The target is a flavodoxin-like domain-containing protein from Actinomycetes, and the starting design is a 69-residue minibinder.

Target sequence: MRTVIVYESMFGNTEHVARAVAAGFESAGSVTAVLDVAAAGPGVLADCDVLVVGGPTHGFSMSRRSTRDSAVQQGAAPAHAPTGLREWLDGLDAAGKPHVAAAVFDTRIDKVRHLPGSAARRAVKRLRRRGLVMLDHPTSFYVTDLKGPLADGETERAHAWGRRLAEMAGATPSGVTS

Starting binder: SRSFSDTLILIIDPDGSGTITVERRGRRRITVRFPEKERNLVRIFANWLSRPDASDDDDDIEFIVRRRR

Folding the sequences together gives this model.
Amino acid sequence: MRTVIVYESMFGNTEHVARAVAAGFESAGSVTAVLDVAAAGPGVLADCDVLVVGGPTHGFSMSRRSTRDSAVQQGAAPAHAPTGLREWLDGLDAAGKPHVAAAVFDTRIDKVRHLPGSAARRAVKRLRRRGLVMLDHPTSFYVTDLKGPLADGETERAHAWGRRLAEMAGATPSGVTS
Amino acid sequence: SRSFSDTLILIIDPDGSGTITVERRGRRRITVRFPEKERNLVRIFANWLSRPDASDDDDDIEFIVRRRR
Repeated sequence: MRTVIVYESMFGNTEHVARAVAAGFESAGSVTAVLDVAAAGPGVLADCDVLVVGGPTHGFSMSRRSTRDSAVQQGAAPAHAPTGLREWLDGLDAAGKPHVAAAVFDTRIDKVRHLPGSAARRAVKRLRRRGLVMLDHPTSFYVTDLKGPLADGETERAHAWGRRLAEMAGATPSGVTS
Repeated sequence: SRSFSDTLILIIDPDGSGTITVERRGRRRITVRFPEKERNLVRIFANWLSRPDASDDDDDIEFIVRRRR
């Protein structure tokens, strides 16, 4: 099984979750690649069985250029501003790849965890419009403040989620269906 | 014109503290308070929610930001 994890991260917390999820996939025998959105070129779905995508929640959705510019003013690296998960998904071509299963995660500020809306919930709509079948519900991992850190136990939860996703994908025969 | 089932309101007080309240049709109100020491977070949410495209991805939620004087 080959898995590609594509993430956007402004302060490192979403990258940390992505790498913990990857470790969960690896523990289940997946060959797994972890790529920032800026490095994830058009060929990432070639020879891919599972696509996992993730990004930070800005307000109640995926980031936009202007919200990433604001994150740079708060100390994020300027190189992260031009491209985020939204732009990457909008350019994604999944034509001819109906066998690729997908999963989505985000990071969210814990204090607003009970409010509606998240980056992963919005990203699911874009993946489904491209014909990808979702392995699980969109999943949020919580940060204690804008810049983090991750809430206690979230690294372990991300690892366990990655292992569970790999088991779900391995239990689904060729020809994953809706 | 669009009909929303939910309204999310951020009220910002003069000291920079704030309150986010979500009103959902037929459901309990959810309220989150940000004391003055969290005023930087309130400013960040205000910037996120004040954008013209803040609700583009969620057709059933209206976002309102109000500054109390």

The target's site is mostly loops, with nonpolar Phe60, Ile109, Val112, Leu115, Pro116 and Leu146 alongside basic Arg64, Arg86, Lys111, Arg122 and Arg126. All structures and binding outcomes here are computed, not measured. Each candidate is made from and compared with the reference, the best design so far.

## Candidate 1

Binder Arg33 makes a backbone hydrogen bond to target Lys111, while binder Asp57 hydrogen-bonds to target Ser61, pairs with Arg86 and Arg126, and touches Arg122. Is R33D/D57T predicted to bind more tightly than the reference?

Prediction: No, about as tightly. Asp33 keeps the backbone bond, but Thr57 has no lasting contact, suggesting Asp57's salt bridges are dispensable.

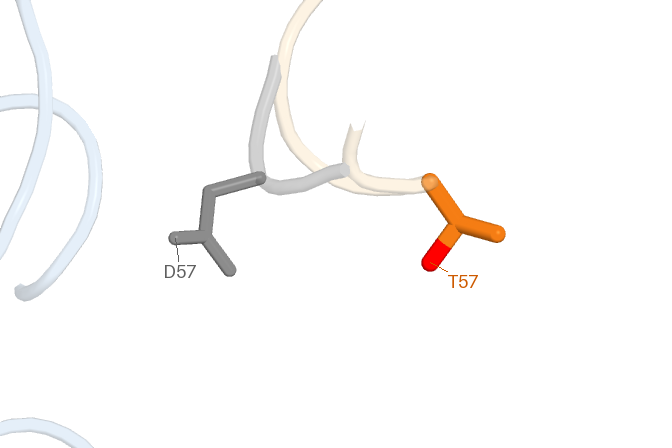
D57T, with the old binder laid onto the new pose: old side chain gray, new orange, and no target residue (otherwise blue) near enough to draw. Only one of the repeated predictions is pictured each time, with dashes for its possible hydrogen bonds; some don't hold up in repeat predictions, and the text doesn't count them.

## Candidate 2

Binder Leu41 grazes target Ile109 and Asp145, and binder Leu49 rests on target Phe60. How is L41P/L49H expected to affect binding?

Prediction: Very unfavourably, and no reliable pose emerges. Proline may disrupt the binder's helix, or polar histidine may suit Phe60 poorly.

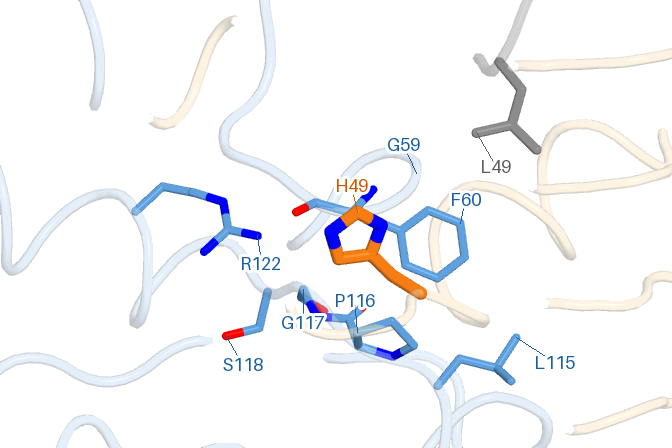
L49H laid onto the earlier pose, near target Phe60, Leu115 and Pro116.

## Candidate 3

Binder Pro35 brushes target Lys111, and binder Phe45 sits against target Phe60, Ile109 and Val112. Does P35R/F45L give the target a stronger predicted partner?

Prediction: No, a roughly equivalent one. Arg35 makes no stable contact, Leu45 only skims target Gly59, and binder Trp48 leaves target Ile109 and Leu146. New hydrogen bonds elsewhere, to target Ser70 and Gln74, may compensate.

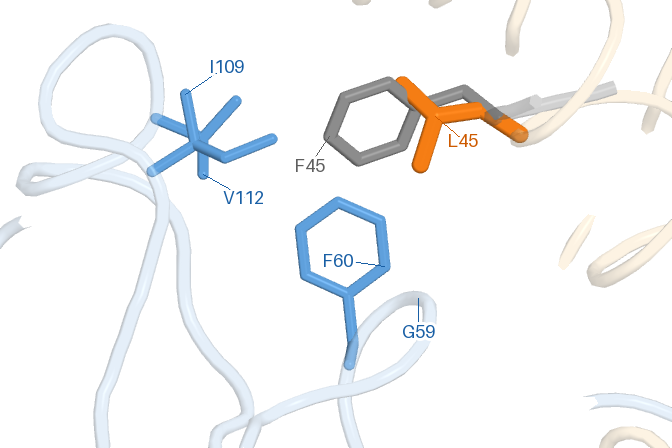
F45L beside target Gly59, Phe60, Ile109 and Val112.

## Candidate 4

Binder Leu41 lies just within reach of target Ile109 and Asp145, and binder Asp57 meets target Ser61, Arg86, Arg122 and Arg126. Does L41Q/D57E bind more tightly in the model?

Prediction: No, about the same. Gln41 hydrogen-bonds to target Asp145, while Glu57 keeps only the Arg86 salt bridge. Gain and loss may cancel, or both may matter little.

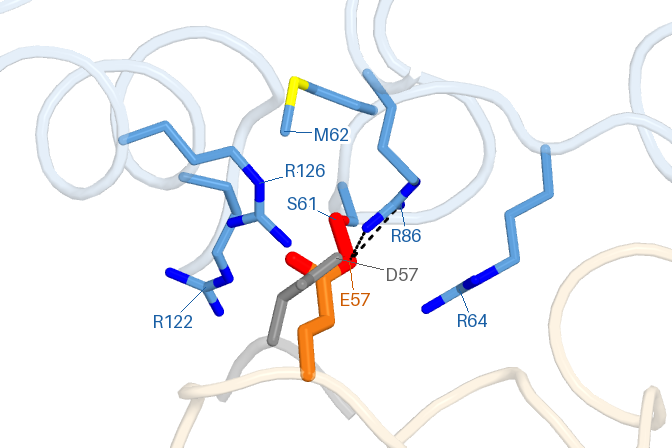
D57E among target Ser61, Arg86, Arg122 and Arg126.

## Candidate 5

Binder Arg51 hydrogen-bonds to target Ser66, touches Thr67 and lies near like-charged Arg64. What is the predicted effect of R51Y?

Prediction: Neutral. Tyr51 lies against target Ser66 and Thr67, and relief from repulsion perhaps offsets the lost hydrogen bond.

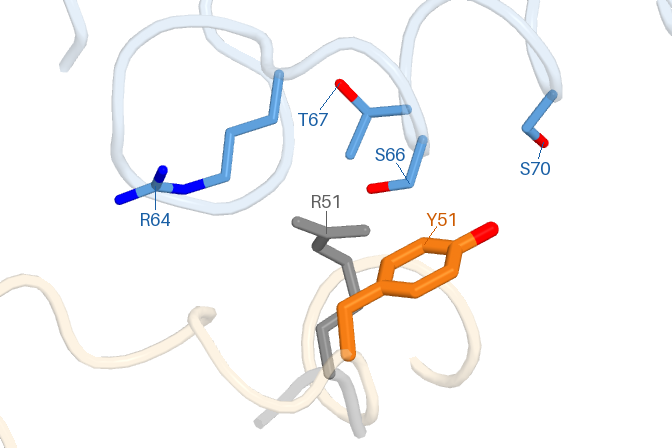
R51Y near target Arg64, Ser66 and Thr67.

## Candidate 6

Binder Glu38 leans on target Lys111 and forms a salt bridge with it. Is E38D expected to make a stronger partner?

Prediction: No, a comparable one. The shorter Asp38 loses the packing but keeps the bridge, which apparently suffices.

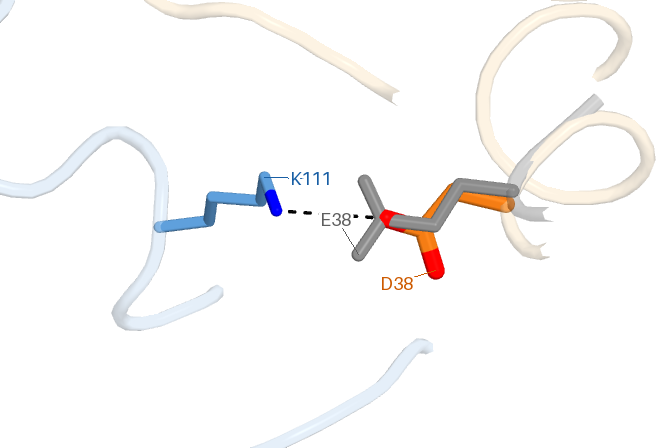
E38D beside target Lys111.

## Candidate 7

Binder Asp56 pairs with target Arg64, and binder Ile61 touches target Pro116. Is tighter binding predicted for D56E/I61V?

Prediction: No, much the same. Glu56 keeps the salt bridge and also lies along Arg64, while the smaller Val61 loses Pro116. Neither difference seems decisive.

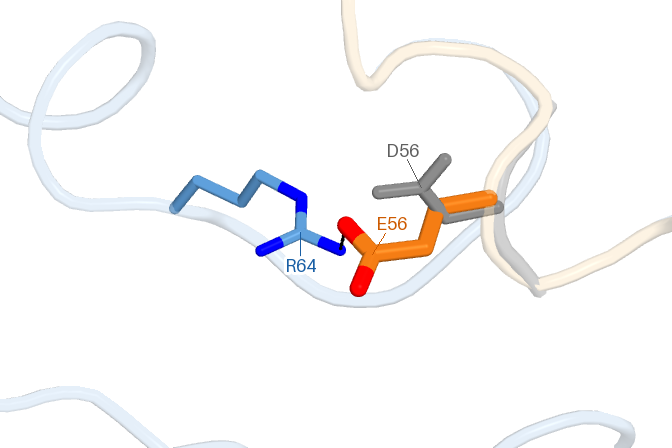
D56E beside target Arg64.

## Candidate 8

Binder Val22 contacts target Leu115 and Pro116, and binder Asp56 bridges to target Arg64. How does V22F/D56N affect modelled binding?

Prediction: Favourably, and this becomes the reference. Phe22 rests on Pro116, while Asn56 only brushes Arg64. Binder Leu8 now reaches target Leu115, and binder Asp59 meets target Arg122. An aromatic ring against proline plausibly helps, though neither swap is tested alone.

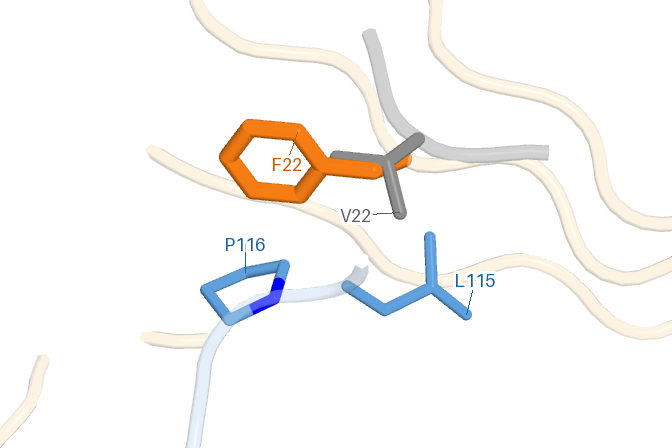
V22F beside target Leu115 and Pro116.

## Candidate 9

Binder Glu38 pairs with target Lys111, and binder Phe45 fits against target Phe60, Ile109 and Val112. Is E38Q/F45N a stronger predicted partner?

Prediction: No, a weaker one. Gln38 trades the salt bridge for a hydrogen bond, Asn45 merely grazes target Gly59, and binder Trp48 loses target Ile109 and Leu146. A small polar residue probably fills this greasy patch poorly, though the lost charge may contribute.

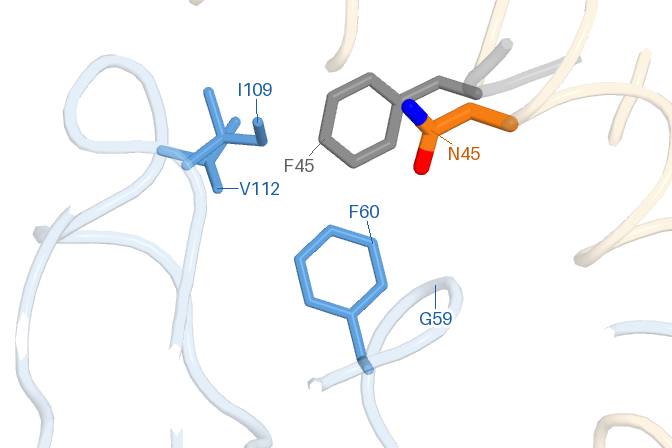
F45N near target Gly59, Phe60, Ile109 and Val112.

## Candidate 10

Binder Phe45 nestles among target Phe60, Ile109 and Val112. Is F45L alone predicted to bind more tightly?

Prediction: No, less tightly. Leu45 holds no consistent contact, binder Ile44 loses target Leu146, and binder Trp48 loses target Ile109. The ring's bulk seems to matter here, although candidate 3 tolerates the same swap alongside P35R on an earlier reference.

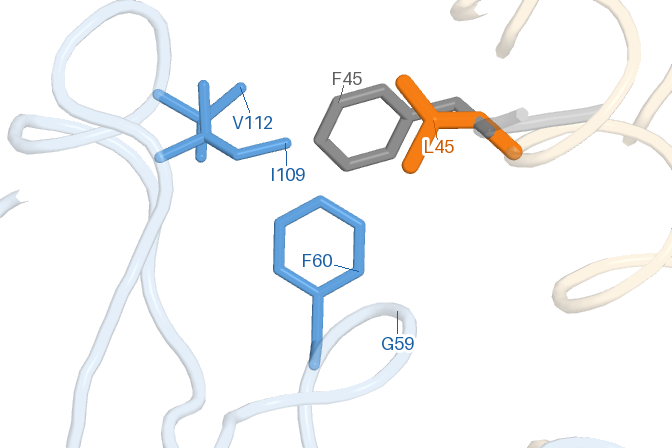
F45L with target Phe60, Ile109 and Val112.

## Candidate 11

Binder Pro35 makes only glancing contact with target Lys111. What does P35V do to computed binding?

Prediction: It is essentially unaltered. Val35 stays clear of the target, consistent with a peripheral position.

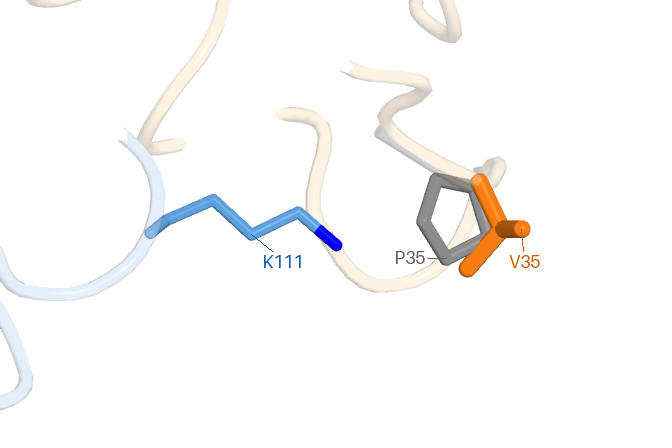
P35V near target Lys111.

## Candidate 12

Binder Phe45 and Phe63 both press on target Phe60, and Phe45 also meets target Ile109 and Val112. Should F45H/F63K be a stronger partner, according to the model?

Prediction: No, a far weaker one, with no dependable pose. Replacing both rings with polar side chains likely strips Phe60 of nonpolar cover, but the swaps' shares cannot be separated.

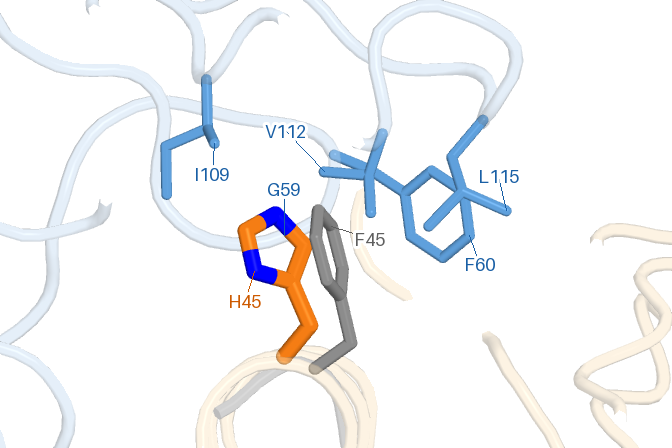
F45H near target Phe60, Ile109, Val112 and Leu115.

## Candidate 13

Binder Leu8 touches target Phe60 and Leu115. Is L8Y expected to bind more tightly than the reference?

Prediction: Yes, and it becomes the reference. Tyr8 packs against target Phe60 and Pro116 and hydrogen-bonds to Pro116's backbone, while binder Ile20 gains Phe60. Tyrosine probably suits this spot by offering both a ring and a hydroxyl.

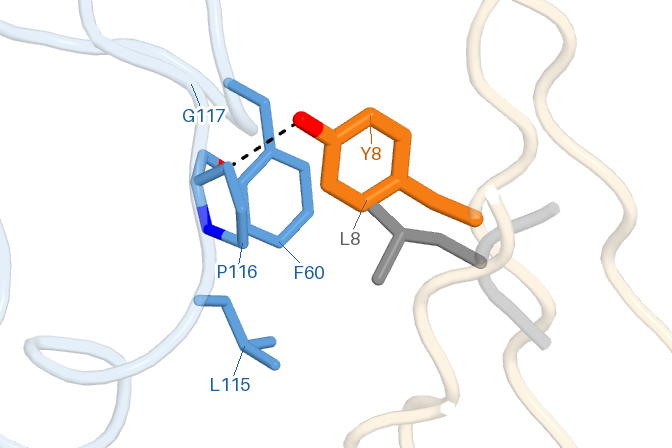
L8Y among target Phe60, Leu115, Pro116 and Gly117.

## Candidate 14

Binder Arg51 now touches target Ser66 and makes a backbone hydrogen bond with Arg64, while binder Phe63 rests on target Phe60. What is the modelled effect of R51L/F63Y?

Prediction: Favourable, so both swaps carry forward. Leu51 lies on Ser66 and Thr67, and Tyr63 keeps its packing while hydrogen-bonding to Phe60's backbone. Binder Asp6 and Tyr8 also engage target Arg122. The added hydroxyl may help; removing the charge at 51 gains nothing by itself in candidate 5.

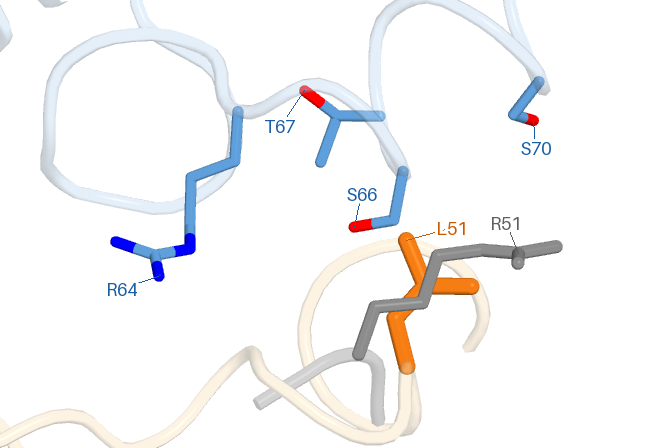
R51L near target Arg64, Ser66 and Thr67.

## Candidate 15

Binder Phe34 leans on target Lys111, and binder Asp59 now hydrogen-bonds to target Ser61 and pairs with Arg86 and Arg126. Does F34A/D59N make a stronger predicted partner?

Prediction: No, a weaker one. Ala34 scarcely reaches Lys111, Asn59 has no persistent contact, and binder Tyr8 loses its bond to target Arg122. Lost packing or lost charge could be responsible, though candidate 1 sheds similar salt bridges harmlessly.

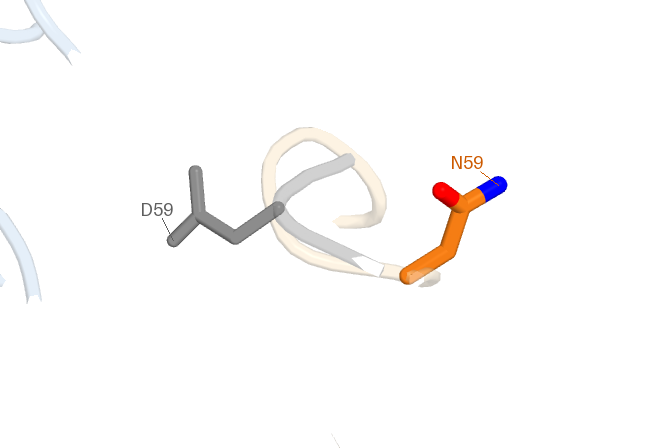
D59N, with the old binder laid onto the new pose and no target residue near enough to draw.

## Candidate 16

Binder Tyr8 touches target Phe60 and hydrogen-bonds to Arg122 and the Pro116 backbone, while binder Leu49 now just skims target Gly59 and Phe60. Is Y8F/L49D predicted to bind more tightly?

Prediction: No, far less tightly. Phe8 packs against Phe60 and Pro116 without either hydrogen bond, Asp49 makes no steady contact, and binder Leu41 and Trp48 lose target Ile109. A charge beside the nonpolar patch may compound the loss of the hydroxyl.

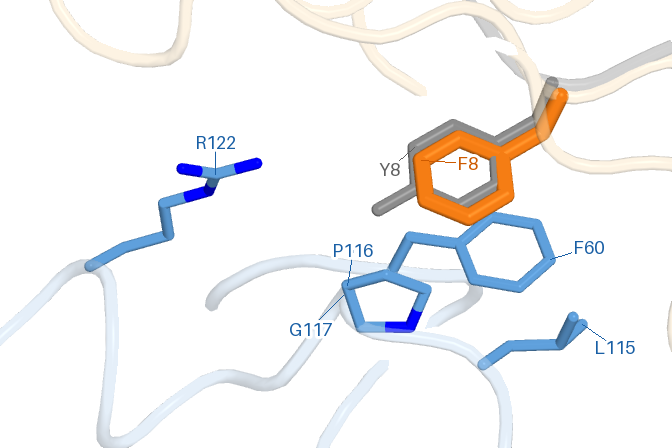
Y8F among target Phe60, Pro116 and Arg122.

## What the target wants

The best design is candidate 14, carrying L8Y/V22F/R51L/D56N/F63Y. It is predicted to bind far better than the start, with a confidently modelled interface.

Final binder: SRSFSDTYILIIDPDGSGTITFERRGRRRITVRFPEKERNLVRIFANWLSLPDASNDDDDIEYIVRRRR

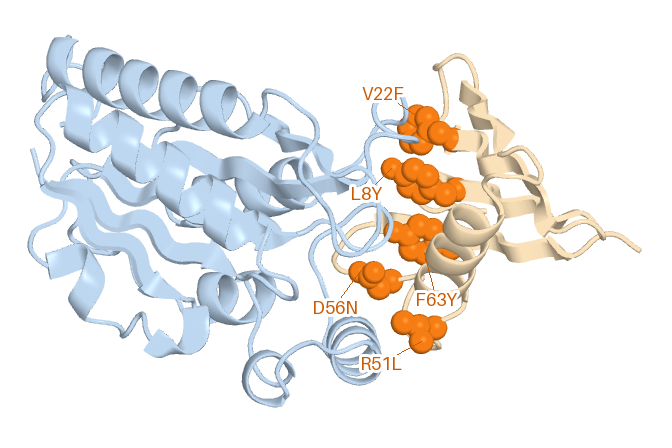
The final complex, target pale blue and binder pale orange, with side chains changed from the start as orange spheres.

The predictions favor aromatic cover for the target's nonpolar patch: binder Phe45 against target Phe60, Ile109 and Val112, and binder Phe22 against target Pro116. Binder Trp48, never swapped, spans target His58, Gly59, Thr67, Ile109 and Leu146. Tyrosines at binder positions 8 and 63 add hydrogen bonds to the target's backbone while packing on Phe60, with Tyr8 the only gain shown in isolation.

Around that patch, the favored design sets binder Phe34 and Glu38 against target Lys111 and offers acidic residues, including Asp59, to the target's arginines. Binder positions 33, 35 and 57 appear tolerant, and aspartate serves at 38.

The predictions argue against shrinking binder Phe45, placing polar or charged residues at 45 or 49, and, on evidence from paired swaps only, proline at 41, lysine at 63, or losing Phe34 and Asp59 together.